An antibody approaching this site on a STAS domain-containing protein from Planctomycetota faces a mixed surface. Hydrophobic side chains lie among arginines and acidic residues, so covering the former risks burying the latter without a partner. All structures and outcomes described here are computed; none comes from an experiment.

Target sequence: MPLNTWSDDILIAELSDEPMFSEDMDGLLQRLEESVKSEESIPNIIVDLKSVATVNSSNLGALLKLRTTLGQNDRRILICSVSDGVWTALLATGLDRVFAFSEDVTTALAMLQLEG

Starting antibody Fv: VH: QVQLQESGPGLVKPSETLSLTCTVSGGSSSLSGYAWGWIRQPPGKGLEWIGSIYSDGSALYNPSLKSRVTISVDTSKNQFSLKMNSMTAADTAVYYCAREPVGSRGSSSRPGSGFIDYWGQGTLVTVSS VL: QSALTQPPSVSGAPGQRVAISCTGSSASIVVIDSLHWYQQLPRTAPKLLIYGGKKRPSGVPDRFSGSQSGTSASLVITGLQPEDEADYFCQSFDISLGSTVFGTGTKVTVL

Modelled complex:
């Protein structure tokens, strides 16, 4: 999974369609759980979906686990570059009401830096 | 300012179907960028979400009501509607229509949304023989 | 039955502080940044008071504030005024149900 540390506080996770989506999310979740157990700093995370055409219920569940882990540690998740197919899945489950979104990574970075 | 107005019968016989319409006017009265909801409140009691619909026709429903509820939208008339089958006395309530800002995929809002920023005035629907 | 529990009533004298709790019954209910508050004056429709946990829409006085932690949230009213006598409802989303849920409601009485 392409991970880009933008700053000490921000990680950009570039996801792709299955099977890599599930593999990359499992790896990211495990990395965060280890950081929490080791009392390491937890970044805010931007999830870049520009290369993701579709998602299934397991993929959405993984994104929800990520949101929960970050929220419990006072960190944020922003989802960006959402395709029509992914947006349709979010609307069908009501999860558009749960996640925060941004147009693209650049906009998401600006938002997190203003929040500070 | 946007305004929402419920219309429909105030009295429905048991086992019959409730049909309500909400008309959206004022401001930028386009339905896109929002979900459009129905909420009810039995007299003296709390609020119960019935369901919501997006301008593209996608809908979410309260699972306890889903088997007998249909929400529809008519973007050309800036209206959305509620049909609820098999009405009983327990369905007597004030029915509200509602506007729900939703996170668009270009939105920067910190949380997802799903709050109600405007409510209709409500219409009492009584189910009685 | 409601998945968000509130006290049935709270009271305070003018100028005092009151707090209203809202507690989710399970982890499937999203509280952090996704819990909202409504004020319902007698015989009127509810009105948005706080959204996203702590944001105030234009026109809502700053004596209303929200906070959140884990599965619980609070609405705080400082400088209580007679016009604050109303019912207050919290609202969030239950992921496992795919459903919007409202709290049980709290009546605020100004003494």
């Amino acid at each position: 999974m392409p991970l880009n540390t933008w700053s000490d506080d921000i990680l950009i996770a570039e996801l792709s369609d299955e099977p890599m989506f599930s593999e990359d999310m499992d790896g990211l979740l495990q990395r965060l759980e280890e950081s929490v157990k080791s009392e390491e700093s937890i970044p805010n995370i931007i999830v870049d979906l520009k290369s993701v055409a579709t998602v299934n219920s397991s993929n959405l569940g993984a994104l929800l686990k990520l949101r929960t882990t970050l929220g419990q540690n006072d960190r944020r998740i922003l989802i960006c570059s959402v395709s029509d197919g992914v947006w349709t899945a979010l609307l069908a489950t009501g999860l558009d009401r749960v996640f925060a979104f941004s147009e693209d990574v650049t906009t998401a970075l600006a938002m997190l830096q203003l929040e500070g | 300012q946007v305004q929402l107005q419920e219309s429909g019968p105030g009295l429905v016989k048991p086992s019959e179907t409730l049909s309500l319409t909400c008309t959206v006017s004022g401001g930028s009265s386009s339905l896109s960028g929002y979900a459009w909801g129905w909420i009810r409140q039995p007299p003296g009691k709390g609020l119960e979400w019935i369901g919501s619909i997006y301008s593209d026709g996608s809908a979410l429903y309260n699972p306890s009501l889903k088997s007998r509820v249909t929400i529809s939208v008519d973007t050309s008339k800036n209206q959305f509607s509620l049909k609820m089958n098999s009405m009983t006395a327990a369905d007597t309530a004030v029915y509200y229509c509602a506007r729900e800002p939703v996170g668009s995929r270009g939105s920067s809002s910190r949380p997802g949304s799903g709050f109600i920023d405007y409510w209709g005035q409500g219409t009492l629907v009584t189910v009685s023989s | 039955q409601s998945a968000l529990t509130q006290p049935p009533s709270v009271s305070g004298a003018p100028g005092q502080r009151v707090a209203i709790s809202c507690t989710g019954s399970s982890a499937s209910i999203v509280v952090i940044d996704s819990l909202h508050w409504y004020q319902q004056l007698p015989r009127t429709a509810p009105k948005l008071l706080i959204y996203g946990g702590k944001k105030r829409p234009s026109g809502v006085p700053d004596r209303f504030s929200g906070s959140q932690s884990g599965t619980s949230a609070s609405l705080v009213i400082t400088g209580l005024q007679p016009e604050d006598e109303a019912d207050y409802f919290c609202q969030s989303f239950d992921i496992s149900l795919g459903s919007t849920v409202f709290g049980t409601g709290t009546k605020v009485t100004v003494l």

Numbering is sequential along each chain, and residues not labelled heavy-chain or light-chain belong to the target. Initially, target R97 forms a salt bridge with heavy-chain E100 and hydrogen bonds with heavy-chain S52 and Y54 and light-chain T100. CDR-H3 also reaches target W87, F101 and R76, while the light chain lies against L64, R67 and V98. This design is the current lead until a mutant outranks it.

## Mutant 1

Heavy-chain E100Y replaces the salt-bridge partner of target R97, and heavy-chain S108Y alters a residue whose backbone bonds to F101. Light-chain I32L changes a residue that touches G71 and hydrogen-bonds through backbone to R67.

Predicted binding is far weaker, and the complex cannot be placed reliably. Losing the charge pair is a plausible cause, but the mutations cannot be separated.

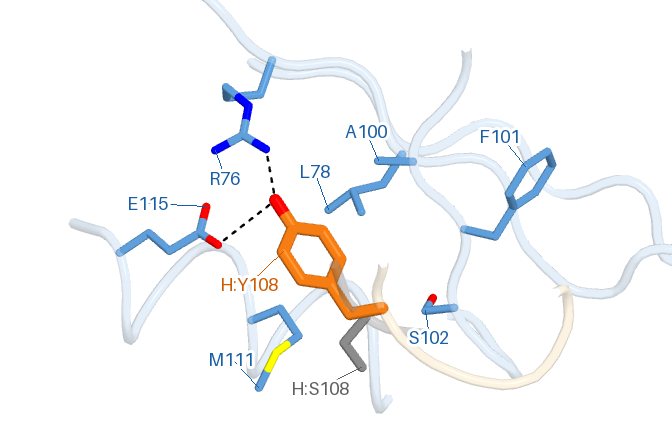
Heavy-chain S108Y near target F101 and M111, with the old side chain gray, the new one orange and target residues blue. In every panel, a dashed line is a polar contact in that particular model; the text counts only contacts that most of the models share.

## Mutant 2

Light-chain S34L puts a hydrocarbon in place of a CDR-L1 serine that hydrogen-bonds to target R67.

The mutation is predicted to be tolerated, and the lead stands. Leucine rests against V98, so a nonpolar contact may roughly repay the lost bond.

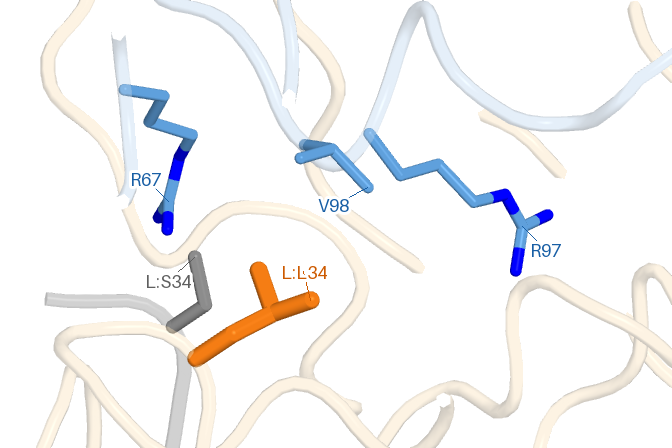
Light-chain S34L beside target R67, R97 and V98.

## Mutant 3

Heavy-chain G103F, G112E and G114N give side chains to CDR-H3 glycines. The first grazes target W87, D96 and F101, the second has no lasting contact, and the third brushes R97.

The mutant ranks about level with the lead and is not retained. The phenylalanine lies against W87, F101 and S102, and the asparagine makes a backbone bond to R97. Meanwhile, heavy-chain Y54 loses its packing on D96 and heavy-chain R105 its bond to S83, so gains and losses may cancel.

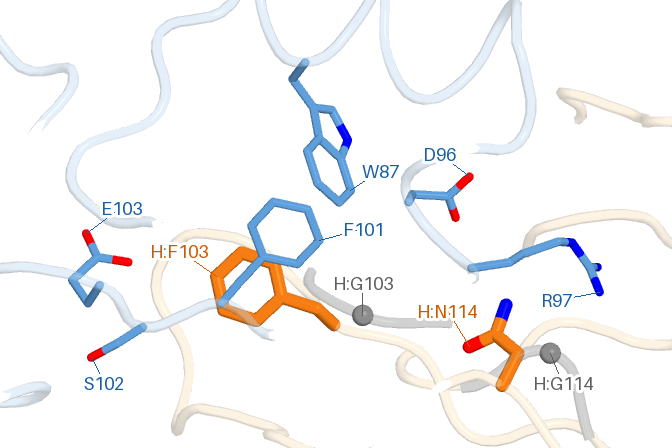
Heavy-chain G103F and G114N with target W87, R97 and F101.

## Mutant 4

Heavy-chain S108I changes the backbone partner of target F101. It comes with light-chain I95N, at a residue contacting target L64 and L95, and light-chain G98S, at one grazing T93.

The combination is predicted to be severely damaging and yields no dependable binding arrangement. An amide may suit the leucine surface poorly, although any of these mutations could be responsible.

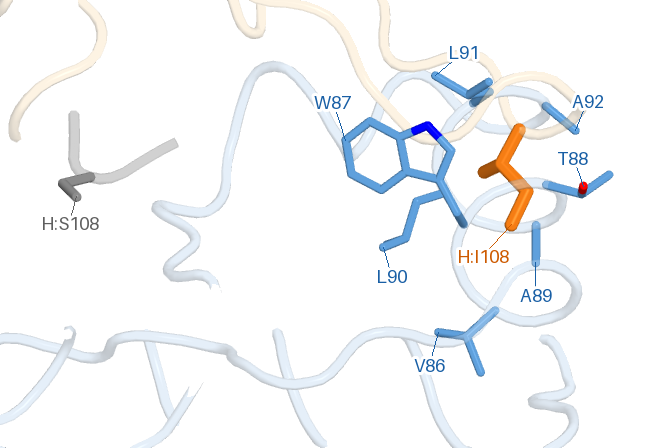
Heavy-chain S108I, laid onto the earlier pose, with target W87, T88 and L91.

## Mutant 5

Heavy-chain Y54H shrinks a CDR-H2 ring that rests on target L91 and D96 and hydrogen-bonds to D96 and R97. Heavy-chain S104Q changes a residue skimming W87 and F101, and light-chain T100V removes a hydroxyl bonded to R97.

This is a better predicted binder, and it becomes the current lead. Histidine keeps the L91 contact and the D96 bond, while the glutamine and valine touch only lightly. Heavy-chain G103 gains a backbone bond to D96, heavy-chain V102 meets R97 and heavy-chain S58 meets L91, though light-chain S34 releases R67. Closer seating of CDR-H3 may explain the gain, which cannot be assigned to any one mutation.

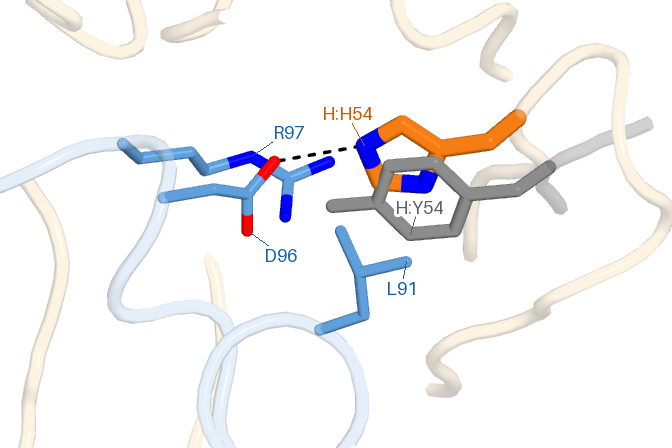
Heavy-chain Y54H beside target L91, D96 and R97.

## Mutant 6

Heavy-chain S113K places a long, positive side chain where serine just reaches target R97.

The mutant ranks far lower, with no reliable placement on the target. Crowding or repulsion near the arginine is a reasonable inference.

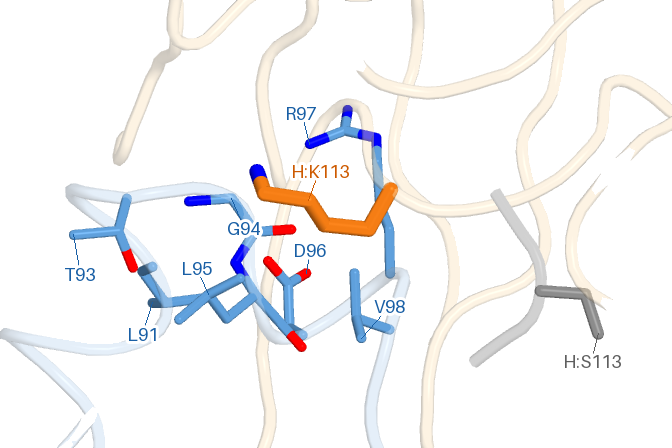
Heavy-chain S113K, laid onto the earlier pose, near target D96, R97 and V98.

## Mutant 7

Heavy-chain V102L lengthens a side chain nestled against target D96 and R97.

This mutation is predicted to weaken binding. Leucine only grazes D96, heavy-chain H54 loses its bond to that residue, and heavy-chain S58 leaves L91. The compact, branched valine probably lets the neighbouring loops sit closer.

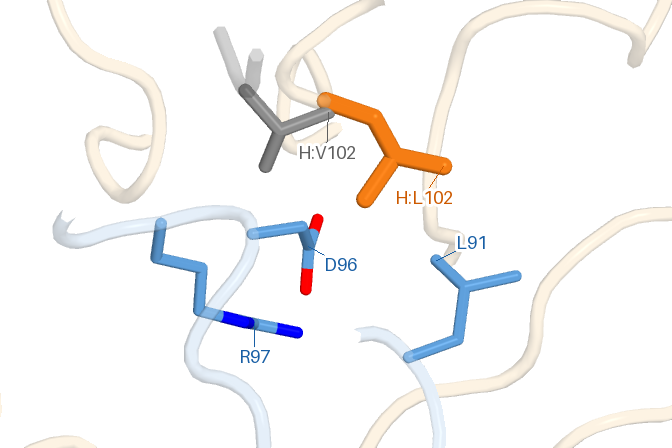
Heavy-chain V102L with target L91, D96 and R97.

## Mutant 8

Light-chain V100W introduces a large aromatic ring at a CDR-L3 position in slight contact with target R97.

Predicted binding is much weaker. Tryptophan does lie against R97, but light-chain F93 no longer does, and heavy-chain S58 loses L91. The ring appears to win its contact by displacing others.

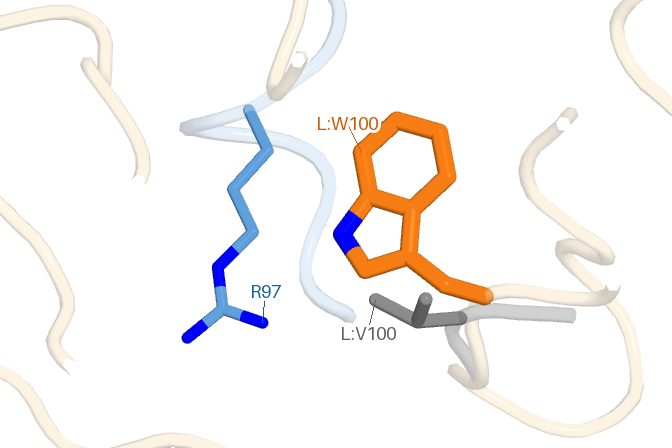
Light-chain V100W beside target R97.

## Mutant 9

Heavy-chain R105D reverses the charge of a residue that forms a salt bridge with target D84, bonds to the backbone of V82 and S83, and lies against W87.

The reversal is predicted to be highly damaging, and no credible complex emerges. Aspartate would likely repel D84, and it lacks both the reach and the hydrogen-bond donors of arginine.

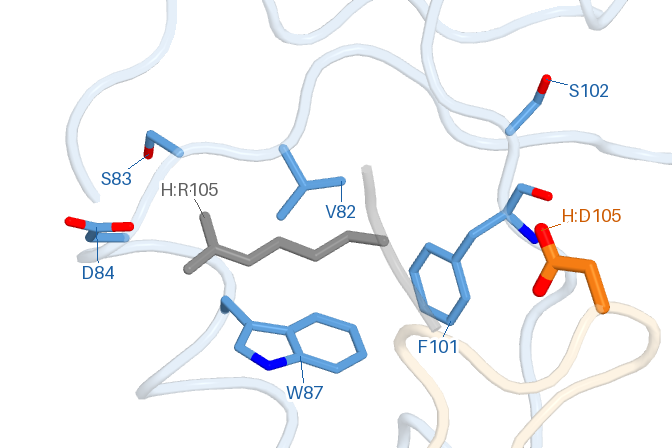
Heavy-chain R105D, laid onto the earlier pose, with target V82, S83, D84 and W87.

## Mutant 10

Light-chain I95T puts a smaller, partly polar side chain where isoleucine contacts target L64 and L95.

The mutation is predicted to be advantageous and joins the current lead. Threonine still touches both leucines, while light-chain V30 engages V98, light-chain I32 engages G71 and heavy-chain S108 reaches M111. Some contacts disappear, including a salt bridge between light-chain D33 and R67. Keeping the branched shape with less bulk may let the antibody settle more favourably.

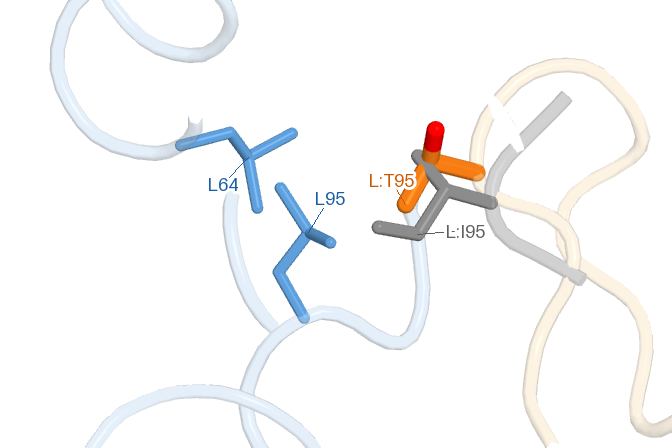
Light-chain I95T against target L64 and L95.

## Mutant 11

Heavy-chain S113K is now made in the updated lead, where the serine still skims target R97.

The result is a poorer predicted binder. This time a complex is modelled, with lysine against R97 and heavy-chain S108 parted from M111. Both backgrounds suggest that a long, positive side chain is ill suited here.

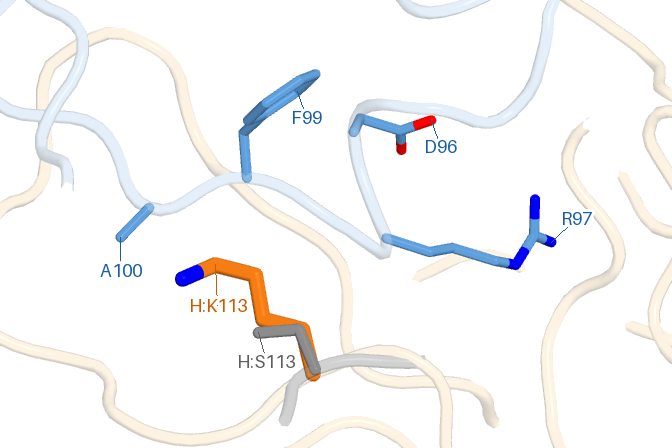
Heavy-chain S113K near target D96, R97 and F99.

## Mutant 12

Heavy-chain G103L adds a side chain to the glycine whose backbone now bonds to target D96.

This is predicted to weaken binding sharply. Leucine contacts W87 and F101, and its backbone bonds to F101 instead of D96. Heavy-chain S52 also loses R97, and light-chain I32 loses Q72. Phenylalanine was accommodated here in mutant 3, but alongside other mutations and before the D96 bond formed. The cost may therefore come from disturbing this particular loop arrangement.

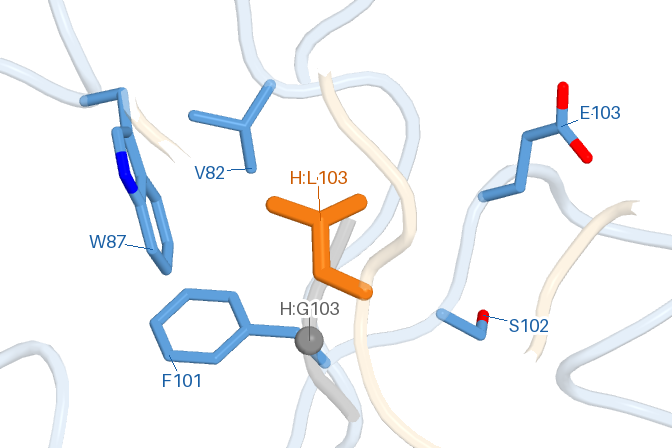
Heavy-chain G103L near target W87 and F101, with the old binder laid onto the new pose.

## Mutant 13

Heavy-chain S107I and S113W enlarge serines that brush target F101 and R97, respectively. Light-chain S34Q alters a weak contact with R67 and R97, and light-chain F93N removes a ring resting on G94, R97 and V98.

The mutant ranks much lower. The tryptophan and asparagine both touch R97, the isoleucine remains peripheral, and the glutamine finds no steady partner. Light-chain positions 93 and 30 both lose V98. Uncovering this nonpolar patch may contribute, though no mutation is isolated.

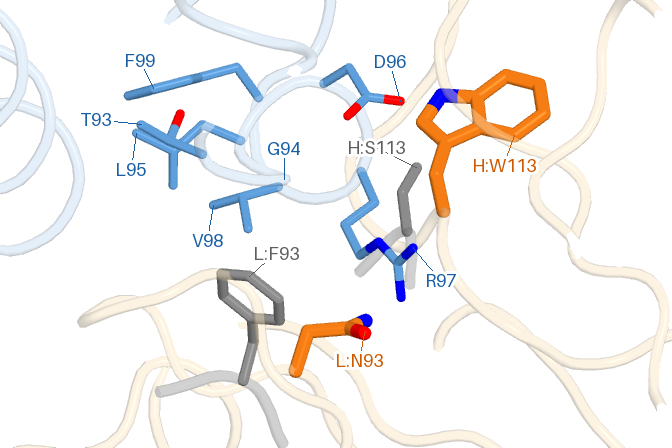
Light-chain F93N and heavy-chain S113W around target G94, R97 and V98.

## Mutant 14

Heavy-chain E100Y, V102Y and G103K change the residues that salt-bridge to target R97, rest against it, and bond to the D96 backbone, respectively. Heavy-chain R110N replaces an arginine that by now has no lasting contact.

Predicted binding is far weaker, and the antibody's position is uncertain. As in mutant 1, R97 loses its charge partner, but added bulk nearby could matter as much.

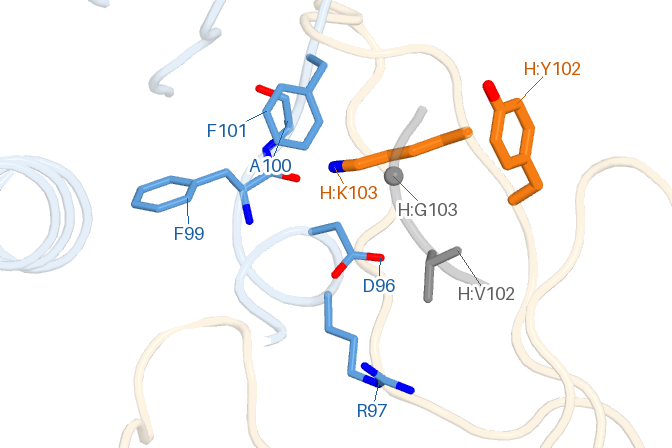
Heavy-chain G103K and V102Y, laid onto the earlier pose, near target D96, R97 and F101.

## Mutant 15

Heavy-chain S52G removes a hydrogen bond to target R97. Heavy-chain S109E, R110L and P111S rebuild a stretch of CDR-H3 in which serine skims the surface around L78 and M111, arginine is disengaged, and proline contacts R76.

Together they are predicted to strengthen binding, and this mutant becomes the current lead. Leucine settles against R76, L78, M111 and E115, while the other new residues touch little or nothing. Light-chain T95 loses target L95. Covering L78 and M111 with a hydrophobic side chain, in place of a positive charge near R76, is the likeliest benefit, although the leucine is not tested alone.

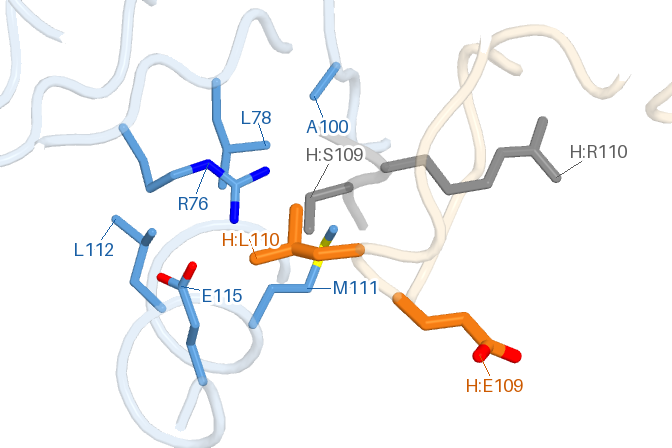
Heavy-chain R110L and S109E near target R76, L78, M111 and E115, with the old binder laid onto the new pose.

## Mutant 16

Heavy-chain G106D adds an acid where glycine grazes target E103. Light-chain V30P replaces a contact with V98, and light-chain V100G removes a side chain brushing R97.

This is a much poorer predicted binder. Proline leaves V98 and only skims R67, T68 and Q72, the new glycine makes no steady contact, and aspartate stays near E103. Despite new contacts with L91, T93 and G71, backbone bonds from heavy-chain R105 to E103 and light-chain I32 to R67 are lost. Altered loop shapes and charge repulsion could both contribute.

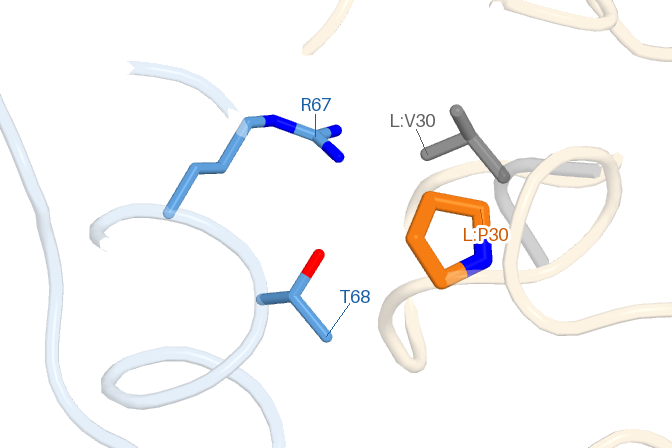
Light-chain V30P near target R67 and T68, with the old binder laid onto the new pose.

## Mutant 17

Heavy-chain G106N places a neutral amide at the same glycine beside target E103.

The mutant ranks lower. Asparagine still only grazes E103, while light-chain I32 and S34 lose their bonds to R67. The local contacts do not explain these distant losses, though the loop may depend on glycine's flexibility.

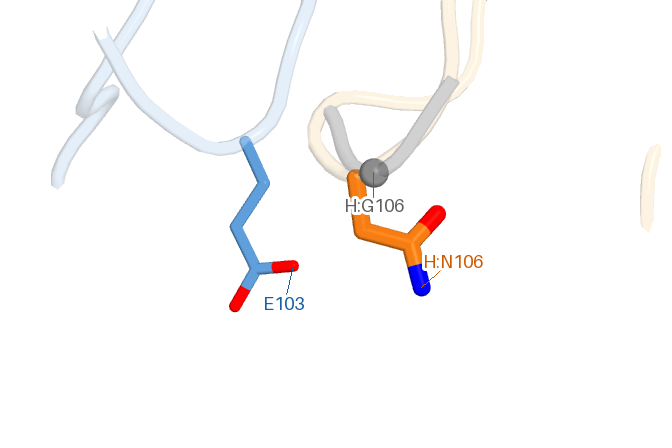
Heavy-chain G106N beside target E103.

## The resulting design

Mutant 15 is the best overall, with a confidently modelled interface and far stronger predicted binding than the start. It carries heavy-chain S52G, Y54H, S104Q, S109E, R110L and P111S, and light-chain I95T and T100V.

Final sequence: VH: QVQLQESGPGLVKPSETLSLTCTVSGGSSSLSGYAWGWIRQPPGKGLEWIGGIHSDGSALYNPSLKSRVTISVDTSKNQFSLKMNSMTAADTAVYYCAREPVGQRGSSELSGSGFIDYWGQGTLVTVSS VL: QSALTQPPSVSGAPGQRVAISCTGSSASIVVIDSLHWYQQLPRTAPKLLIYGGKKRPSGVPDRFSGSQSGTSASLVITGLQPEDEADYFCQSFDTSLGSVVFGTGTKVTVL

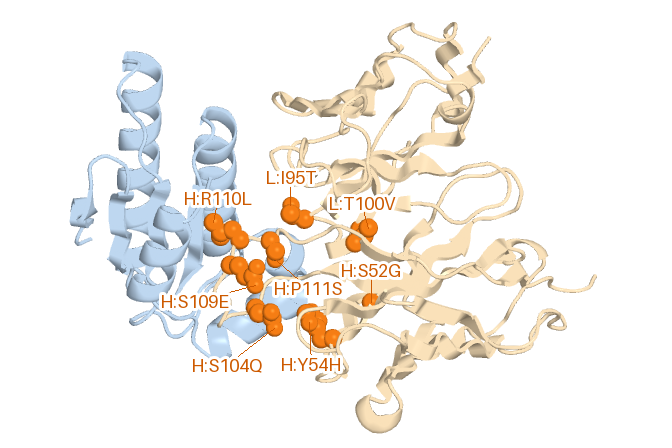
The final complex, with the target pale blue, the binder pale orange and side chains that differ from the start as orange spheres.

The predictions favor compact, complementary residues around target D96 and R97. Heavy-chain E100 supplies the negative charge for R97, and the small heavy-chain S113 bonds to its backbone. Heavy-chain H54, V102 and G103 meet D96 with a side-chain hydrogen bond, close packing and a backbone bond. Nearby, heavy-chain R105 provides the long, positive side chain that pairs with D84 and lies against W87.

The nonpolar patches appear to suit heavy-chain L110 at L78 and M111, light-chain F93 and V30 at V98, and the small, branched light-chain T95 at L64. Light-chain I32 and S34 bond to R67, although the serine seems replaceable, and light-chain K54 pairs with D74.

The predictions disfavor an acid at heavy-chain 105, lysine at heavy-chain 113, leucine at heavy-chain 102 or 103, tryptophan at light-chain 100, and asparagine in place of heavy-chain G106. Extra bulk near D96 and R97 tends to cost more in neighbouring contacts than it adds.